# Nanobody design against coenzyme PQQ synthesis protein D

The starting design is a nanobody (VHH) of 119 residues, modelled against coenzyme PQQ synthesis protein D from Ktedonobacterales, with its CDR3 lying along a target strand and against the neighbouring helices. Structures and effects on binding are all computational calls from a prediction model, and none is measured.

Target sequence: MKEEQNILTDTSFPRLALKARVQIDKVTGQPILLYPEGVLLLNETGAAIVRLCDGSRSLLQIVEELSLQYRQSPAQIQPEIARYLVLLYRHSLLEIESSEFPSFH

Starting nanobody: QVKLQESGGGLVQPGESLTLSCAVSVRITSGMSFGWYRQAPGKQREMVASIDGGGITNYLDSVKGRFTVSRDNTKNTVKLQMNSLKPEDTAIYYCNAIRYYPFASFAYWGQGTQVTVSS

Modelled complex:
Amino acid sequence: MKEEQNILTDTSFPRLALKARVQIDKVTGQPILLYPEGVLLLNETGAAIVRLCDGSRSLLQIVEELSLQYRQSPAQIQPEIARYLVLLYRHSLLEIESSEFPSFH
Amino acid sequence: QVKLQESGGGLVQPGESLTLSCAVSVRITSGMSFGWYRQAPGKQREMVASIDGGGITNYLDSVKGRFTVSRDNTKNTVKLQMNSLKPEDTAIYYCNAIRYYPFASFAYWGQGTQVTVSS
């Protein structure tokens, strides 16, 4: 069985790691993800996905919101979104839990 | 993760040539671009040459016509041919890779190789 499937399922709750922050580069206007070890360049869709990763949404909910926004079916976009989130997780830029993260609001 | 290892640096006289090589630890694909950067003592790191997945190159104005970047996807190497070297080309040269994914890109750096052009 694939290890990525055990890391991230439809009911997983991703949250951007506390060390990482999304910003807009003031010179280029491009979204970036800043963290202590470096900078990850994002496109507009990559930034939109990360902004939904606040610990209050499951993968299924994130996919459905983006499906509506981009007018594409969940089945068409979910594999790429999932691969992107696993990529961030493996670089320690994302946390993933099986339930909603505790809120500190 | 992508590891980059530079080689081919050394001490040369003005007007001589060097070839820098960058060994890439993963299979090179069209989803990757590469660059050579240099940093002289007391100066900021500057881009010298770049080559994208489609083979399009860009060069720092002061090295155009003297330096040539190339990539060999079958040998997993990136090269910088440096001709007509000048003392002002003295620096540590770094290989850089950018690996593009659908929503983001990651940058990787080598350790650097010293190039010294005697005055």
């Amino acid at each position: 069985m694939k290890e990525e499937q055990n890391i991230l399922t439809d009911t997983s709750f991703p949250r951007l790691a506390l060390k990482a922050r999304v910003q807009i580069d003031k010179v280029t206007g491009q979204p970036i993800l800043l963290y202590p070890e470096g900078v990850l360049l994002l496109n507009e869709t990559g930034a939109a996905i990360v902004r939904l990763c606040d610990g209050s949404r499951s993968l299924l909910q994130i996919v459905e919101e983006l499906s509506l926004q981009y007018r594409q079916s969940p089945a068409q976009i979910q594999p790429e979104i999932a691969r992107y989130l696993v990529l961030l997780y493996r670089h320690s830029l994302l946390e993933i839990e099986s339930s909603e993260f505790p809120s500190f609001h | 993760q992508v590891k980059l290892q530079e080689s081919g640096g050394g001490l040369v006289q003005p007007g001589e040539s060097l070839t820098l090589s960058c060994a890439v630890s993963v299979r090179i694909t069209s989803g990757m671009s590469f660059g050579w950067y240099r940093q002289a003592p007391g100066k900021q790191r500057e881009m010298v040459a770049s080559i994208d997945g489609g083979g399009i190159t860009n060069y720092l104005d002061s090295v155009k016509g003297r330096f040539t970047v190339s990539r060999d996807n079958t040998k997993n190497t990136v090269k910088l041919q440096m001709n007509s070297l000048k003392p002002e080309d003295t620096a540590i040269y770094y290989c850089n890779a950018i690996r593009y994914y659908p929503f983001a890109s990651f940058a990787y750096w080598g350790q650097g190789t010293q190039v010294t052009v005697s005055s």

Residues are numbered sequentially along each chain, without an antibody numbering scheme. Binder S105 makes a backbone hydrogen bond with target strand residue L41, while binder P102 and F103 use their backbones to bond with target loop residue N43. The binder's F103 ring lies among target T45, G46, I49, E80 and Y84. Binder Y101 rests against target L87, binder A104 against L40, and binder F106 against L40, L87 and H91. From the framework, binder Q1 hydrogen-bonds to target H91.

Each trial makes substitutions in the binder and is compared with the reference, the best design so far, which changes only where stated.

Trial 1. Y101R with F106M is predicted to impair binding. The model cannot place the variant reliably, so its contacts are unknown. Both original rings lean on target L87, and a charged arginine and a flexible methionine may cover this nonpolar surface less well.

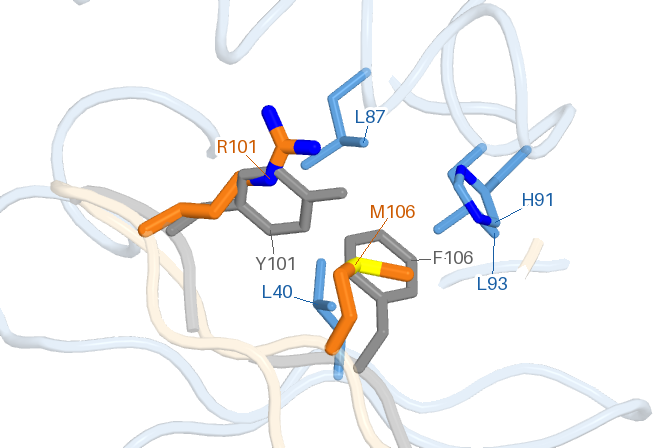
Y101R and F106M near target L40, L87 and H91, with old side chains in gray, new ones in orange and target residues in blue. In every panel, a dashed line is a polar contact in that particular model; the description keeps to bonds found in a majority of the models.

Trial 2. With F103R and F106Q, predicted affinity decreases, and no dependable pose emerges. Polar side chains replace the rings that meet target I49 and Y84 on one side and L40 and L87 on the other. Arginine at 103 may also be repelled by nearby target R83.

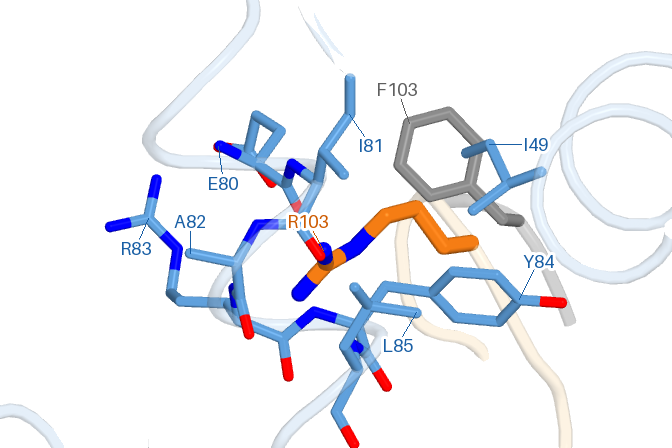
F103R, overlaid on the reference pose, near target I49, E80, R83 and Y84.

Trial 3. Y101I and F103N lower predicted affinity and leave the binding mode uncertain. Isoleucine keeps position 101 hydrophobic, but the short, polar asparagine probably cannot fill the space F103 occupies between target G46, I49 and Y84.

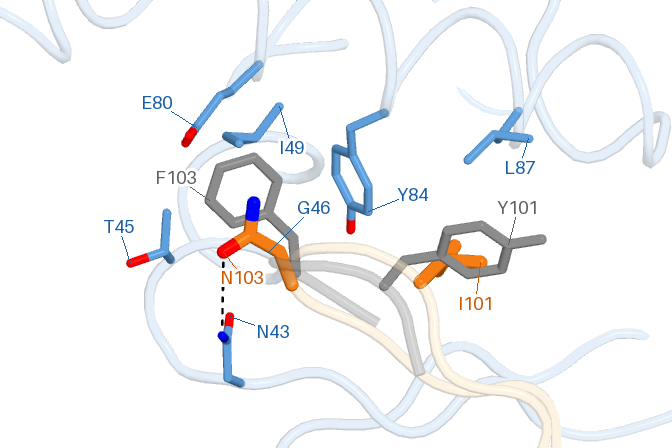
Y101I and F103N near target G46, I49, Y84 and L87.

Trial 4. Y101I with S105A is predicted to improve binding greatly, and the variant becomes the reference. I101 reaches target Y84 as well as L87, while A105 keeps the backbone bond to target L41. Binder R99 gains a hydrogen bond to H91, and binder P102 and F103 gain contacts with E80 and I81, respectively. P102 loses its bond to N43, and binder F106 leaves L87. The branched isoleucine may fit the helix face better than tyrosine, although S105A could share the credit. This also suggests that F103N was the liability in trial 3.

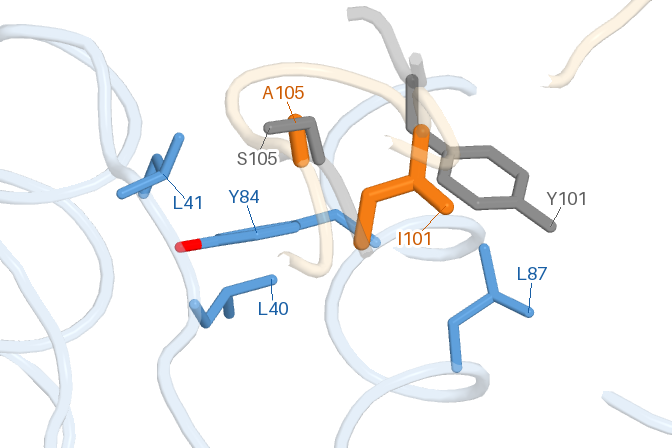
Y101I and S105A beside target L40, L41, Y84 and L87.

Trial 5. Predicted affinity decreases sharply with I101F and P102Y, and the model finds no convincing placement. In the reference, I101 fits against target Y84 and L87, and P102 against E80 and R83. The larger rings may crowd this helix, and removing proline may loosen the loop.

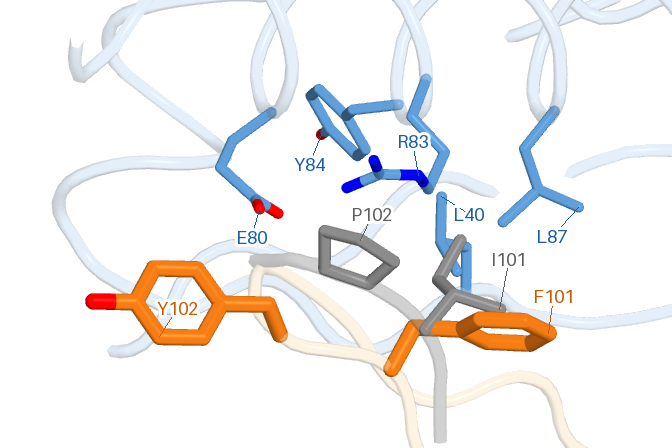
I101F and P102Y near target E80, R83, Y84 and L87.

Trial 6. A104G and A107Q increase predicted affinity, and both are carried forward. A104 sat against target L40 and L42, whereas glycine only grazes L41, L42 and N43. Q107 retains the alanine's backbone bond to target V39 and its contact with L41. Binder I101 now reaches L40 and binder F106 regains L87, while binder F103 loses I81. Glycine may let the loop settle differently, but the substitutions are not tested separately.

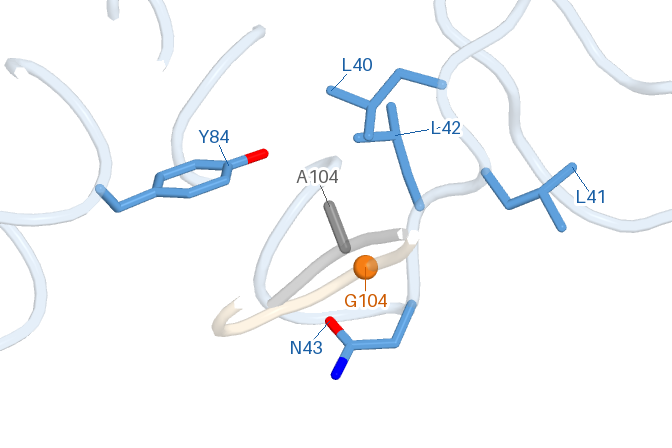
A104G beside target L40, L41, L42 and N43.

Trial 7. R99Q, F103P and G104D together are predicted to impair binding severely. The pose becomes unreliable. The substitutions remove the arginine that bonds to target H91 and the ring that meets Y84. Proline also lacks a backbone NH, which could disrupt pairing with target N43, and aspartate brings a charge close to the strand's leucines.

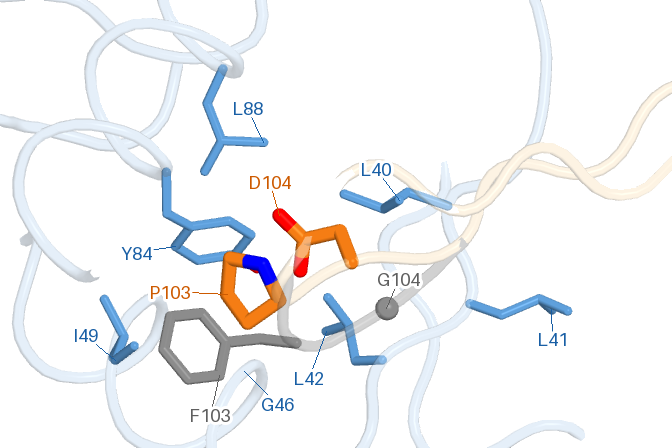
F103P and G104D, overlaid on the reference pose, near target L40, L42, G46 and Y84.

Trial 8. Predicted affinity increases with I98L, R99D and F103E, which form the new reference. E103 keeps the backbone bond to target N43 and the contacts with G46 and Y84. It gives up T45, I49 and E80 but forms a salt bridge with target R83. L98, like the isoleucine, only brushes target L41, and D99 loses the H91 bond without finding a steady partner. Binder P102 recovers its bond to N43, while binder I101 loses L40 and binder F106 loses L93. The salt bridge plausibly outweighs these losses, though its contribution is not isolated.

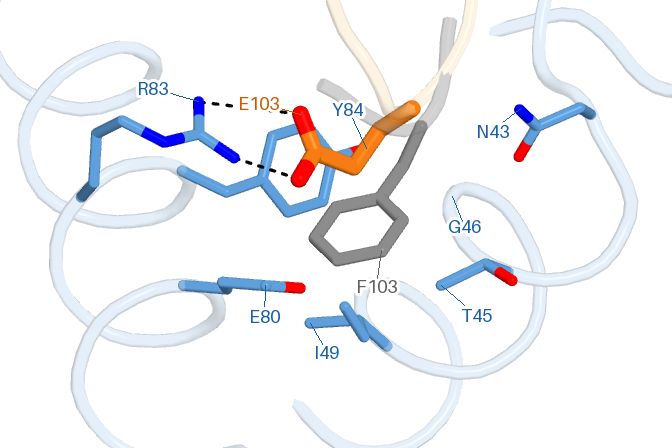
F103E among target N43, G46, R83 and Y84.

Trial 9. L98Y with A105V is predicted to weaken binding. Y98 makes no lasting contact with the target. V105 keeps the backbone bond to target L41 and adds side-chain contact with it, and binder F106 picks up L93. These contacts do not explain the decline.

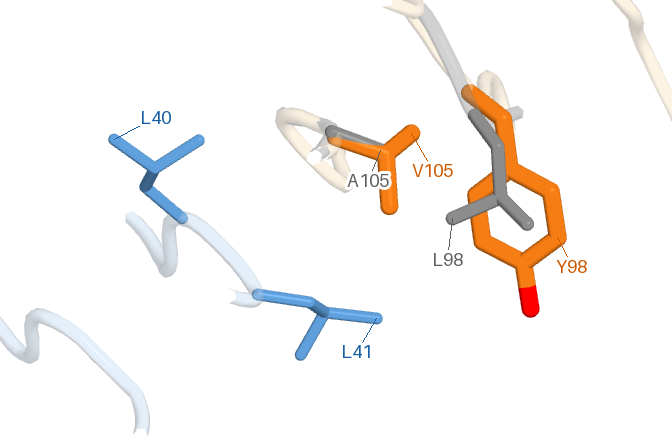
L98Y and A105V near target L40 and L41.

Trial 10. G31N, E103G and Q107A cause a large drop in predicted affinity. The backbone bonds from 103 to target N43 and from 107 to V39 survive, and position 31 in CDR1 has no steady contact before or after. Glycine at 103, however, loses the R83 salt bridge and the contacts with G46 and Y84. That missing side chain is the likeliest cause.

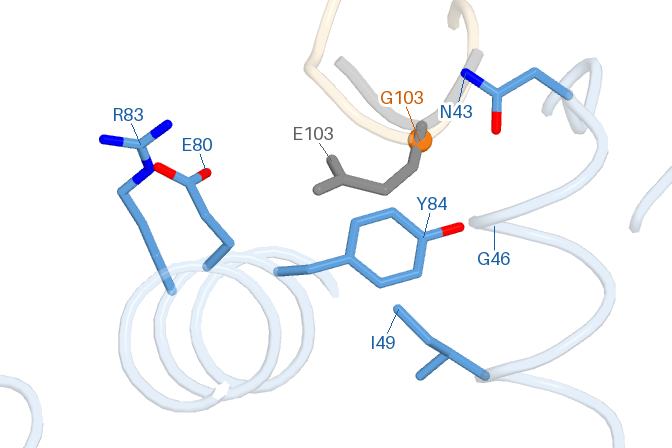
E103G near target N43, G46, R83 and Y84.

Trial 11. F106S and Y108F are predicted to impair binding greatly, leaving no trustworthy pose. Y108 only skims target H91 and loses just a hydroxyl. F106S seems the more damaging change, since a small polar serine cannot span target L40, L87 and H91.

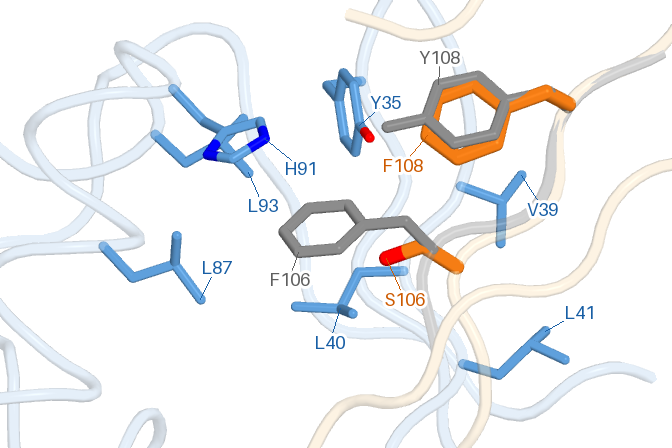
F106S and Y108F, overlaid on the reference pose, near target L40, L87 and H91.

Trial 12. G31N with D52N leaves predicted affinity about the same, and neither is kept. These CDR1 and CDR2 positions make no steady target contact in either design. The result supports the inference that G31N was not the main problem in trial 10.

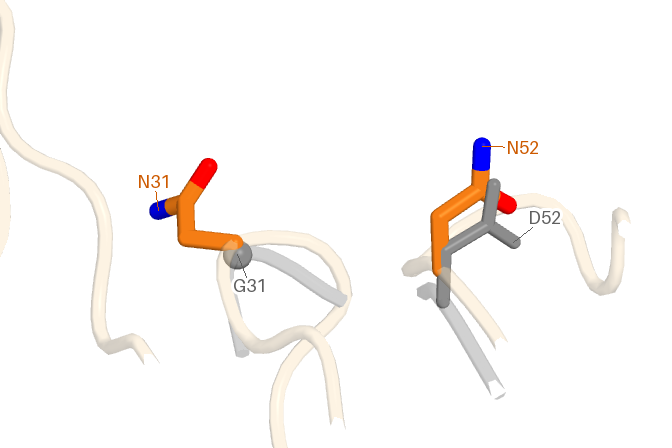
G31N and D52N, with no target residue close enough to be drawn.

Trial 13. With P102V and F106Y, predicted affinity falls steeply and the placement becomes doubtful. P102 bonds to target N43 through its backbone and rests against R83, an arrangement valine may hold less rigidly. Tyrosine keeps a ring at 106 but may bury a hydroxyl near target L40 and L87.

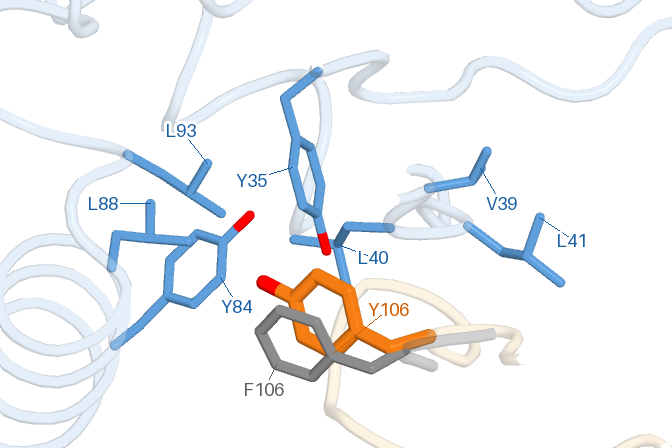
F106Y, overlaid on the reference pose, near target Y35, L40, Y84 and L93.

Trial 14. P102K and E103F are predicted to make binding much weaker. The model cannot settle on a pose. Phenylalanine served at 103 in earlier references, but here it removes the salt bridge just as lysine replaces the proline and brings a positive charge beside target R83.

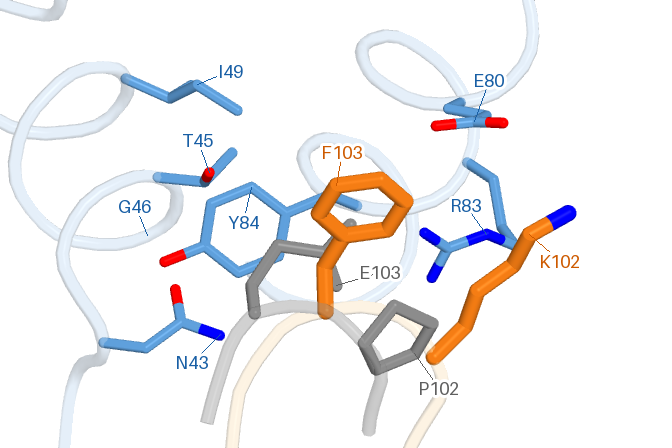
P102K and E103F, overlaid on the reference pose, near target N43, E80, R83 and Y84.

Trial 15. I101L with F106L strongly decreases predicted affinity, and the pose is again uncertain. Both positions stay hydrophobic, so shape probably matters. Leucine branches differently from the isoleucine against target Y84 and L87, and lacks the flat ring that meets L40 and H91.

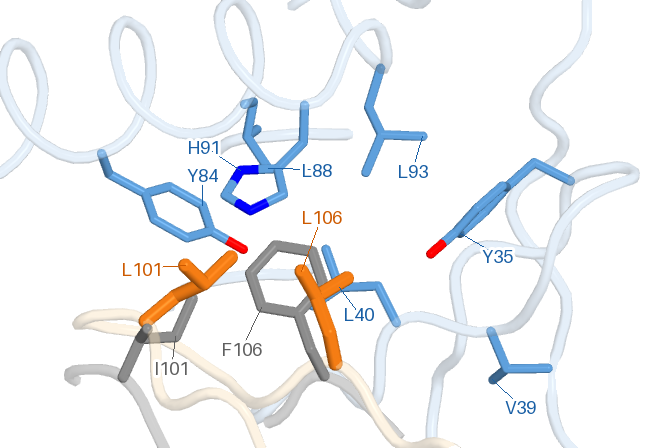
I101L and F106L near target L40, Y84, H91 and L93.

Trial 16. A105S and F106I are predicted to impair binding markedly, with no reliable complex. Serine at 105 made the backbone bond to target L41 in the starting design, so suspicion falls more on the loss of the ring against L40, L87 and H91.

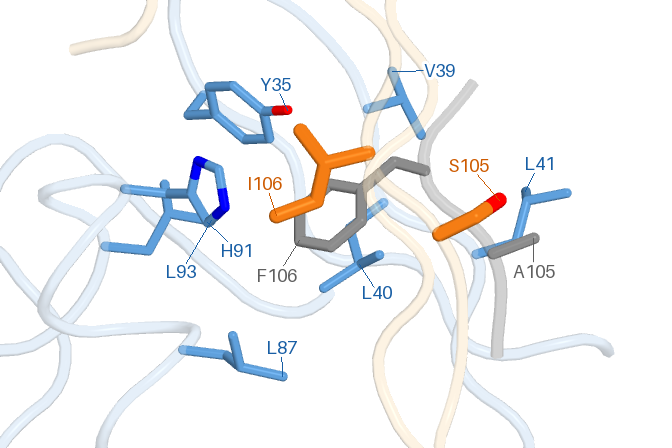
A105S and F106I near target L40, L41, L87 and H91.

The best design is the reference from trial 8, carrying I98L, R99D, Y101I, F103E, A104G, S105A and A107Q. Its interface is modelled with confidence, and its predicted affinity is far higher than that of the start.

Final nanobody: QVKLQESGGGLVQPGESLTLSCAVSVRITSGMSFGWYRQAPGKQREMVASIDGGGITNYLDSVKGRFTVSRDNTKNTVKLQMNSLKPEDTAIYYCNALDYIPEGAFQYWGQGTQVTVSS

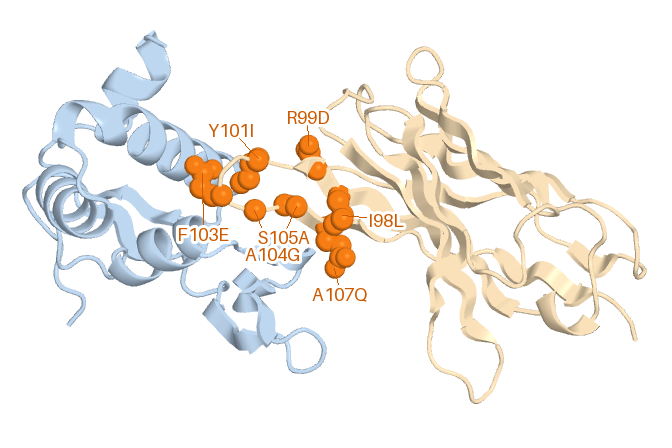
The final complex, with the target in pale blue, the binder in pale orange and side chains that differ from the start as orange spheres.

The predictions favor a CDR3 whose backbone pairs with target V39, L41 and N43 through binder positions 107, 105 and 102–103, while its side chains cover the helix bearing R83, Y84 and L87. They favor isoleucine at 101 against Y84 and L87, proline at 102 beside R83, and phenylalanine at 106 against L40, L87 and H91. Position 103 appears to need a side chain that reaches G46 and Y84: phenylalanine is accommodated, and the glutamate in the best design also pairs with R83. Small residues at 104 and 105 accompany the gains.

The predictions disfavor replacing P102 or F106, even with similar residues. They also disfavor arginine, phenylalanine or leucine at 101, and arginine, asparagine, proline or glycine at 103. Because every trial combines substitutions, each preference for a single position remains an inference.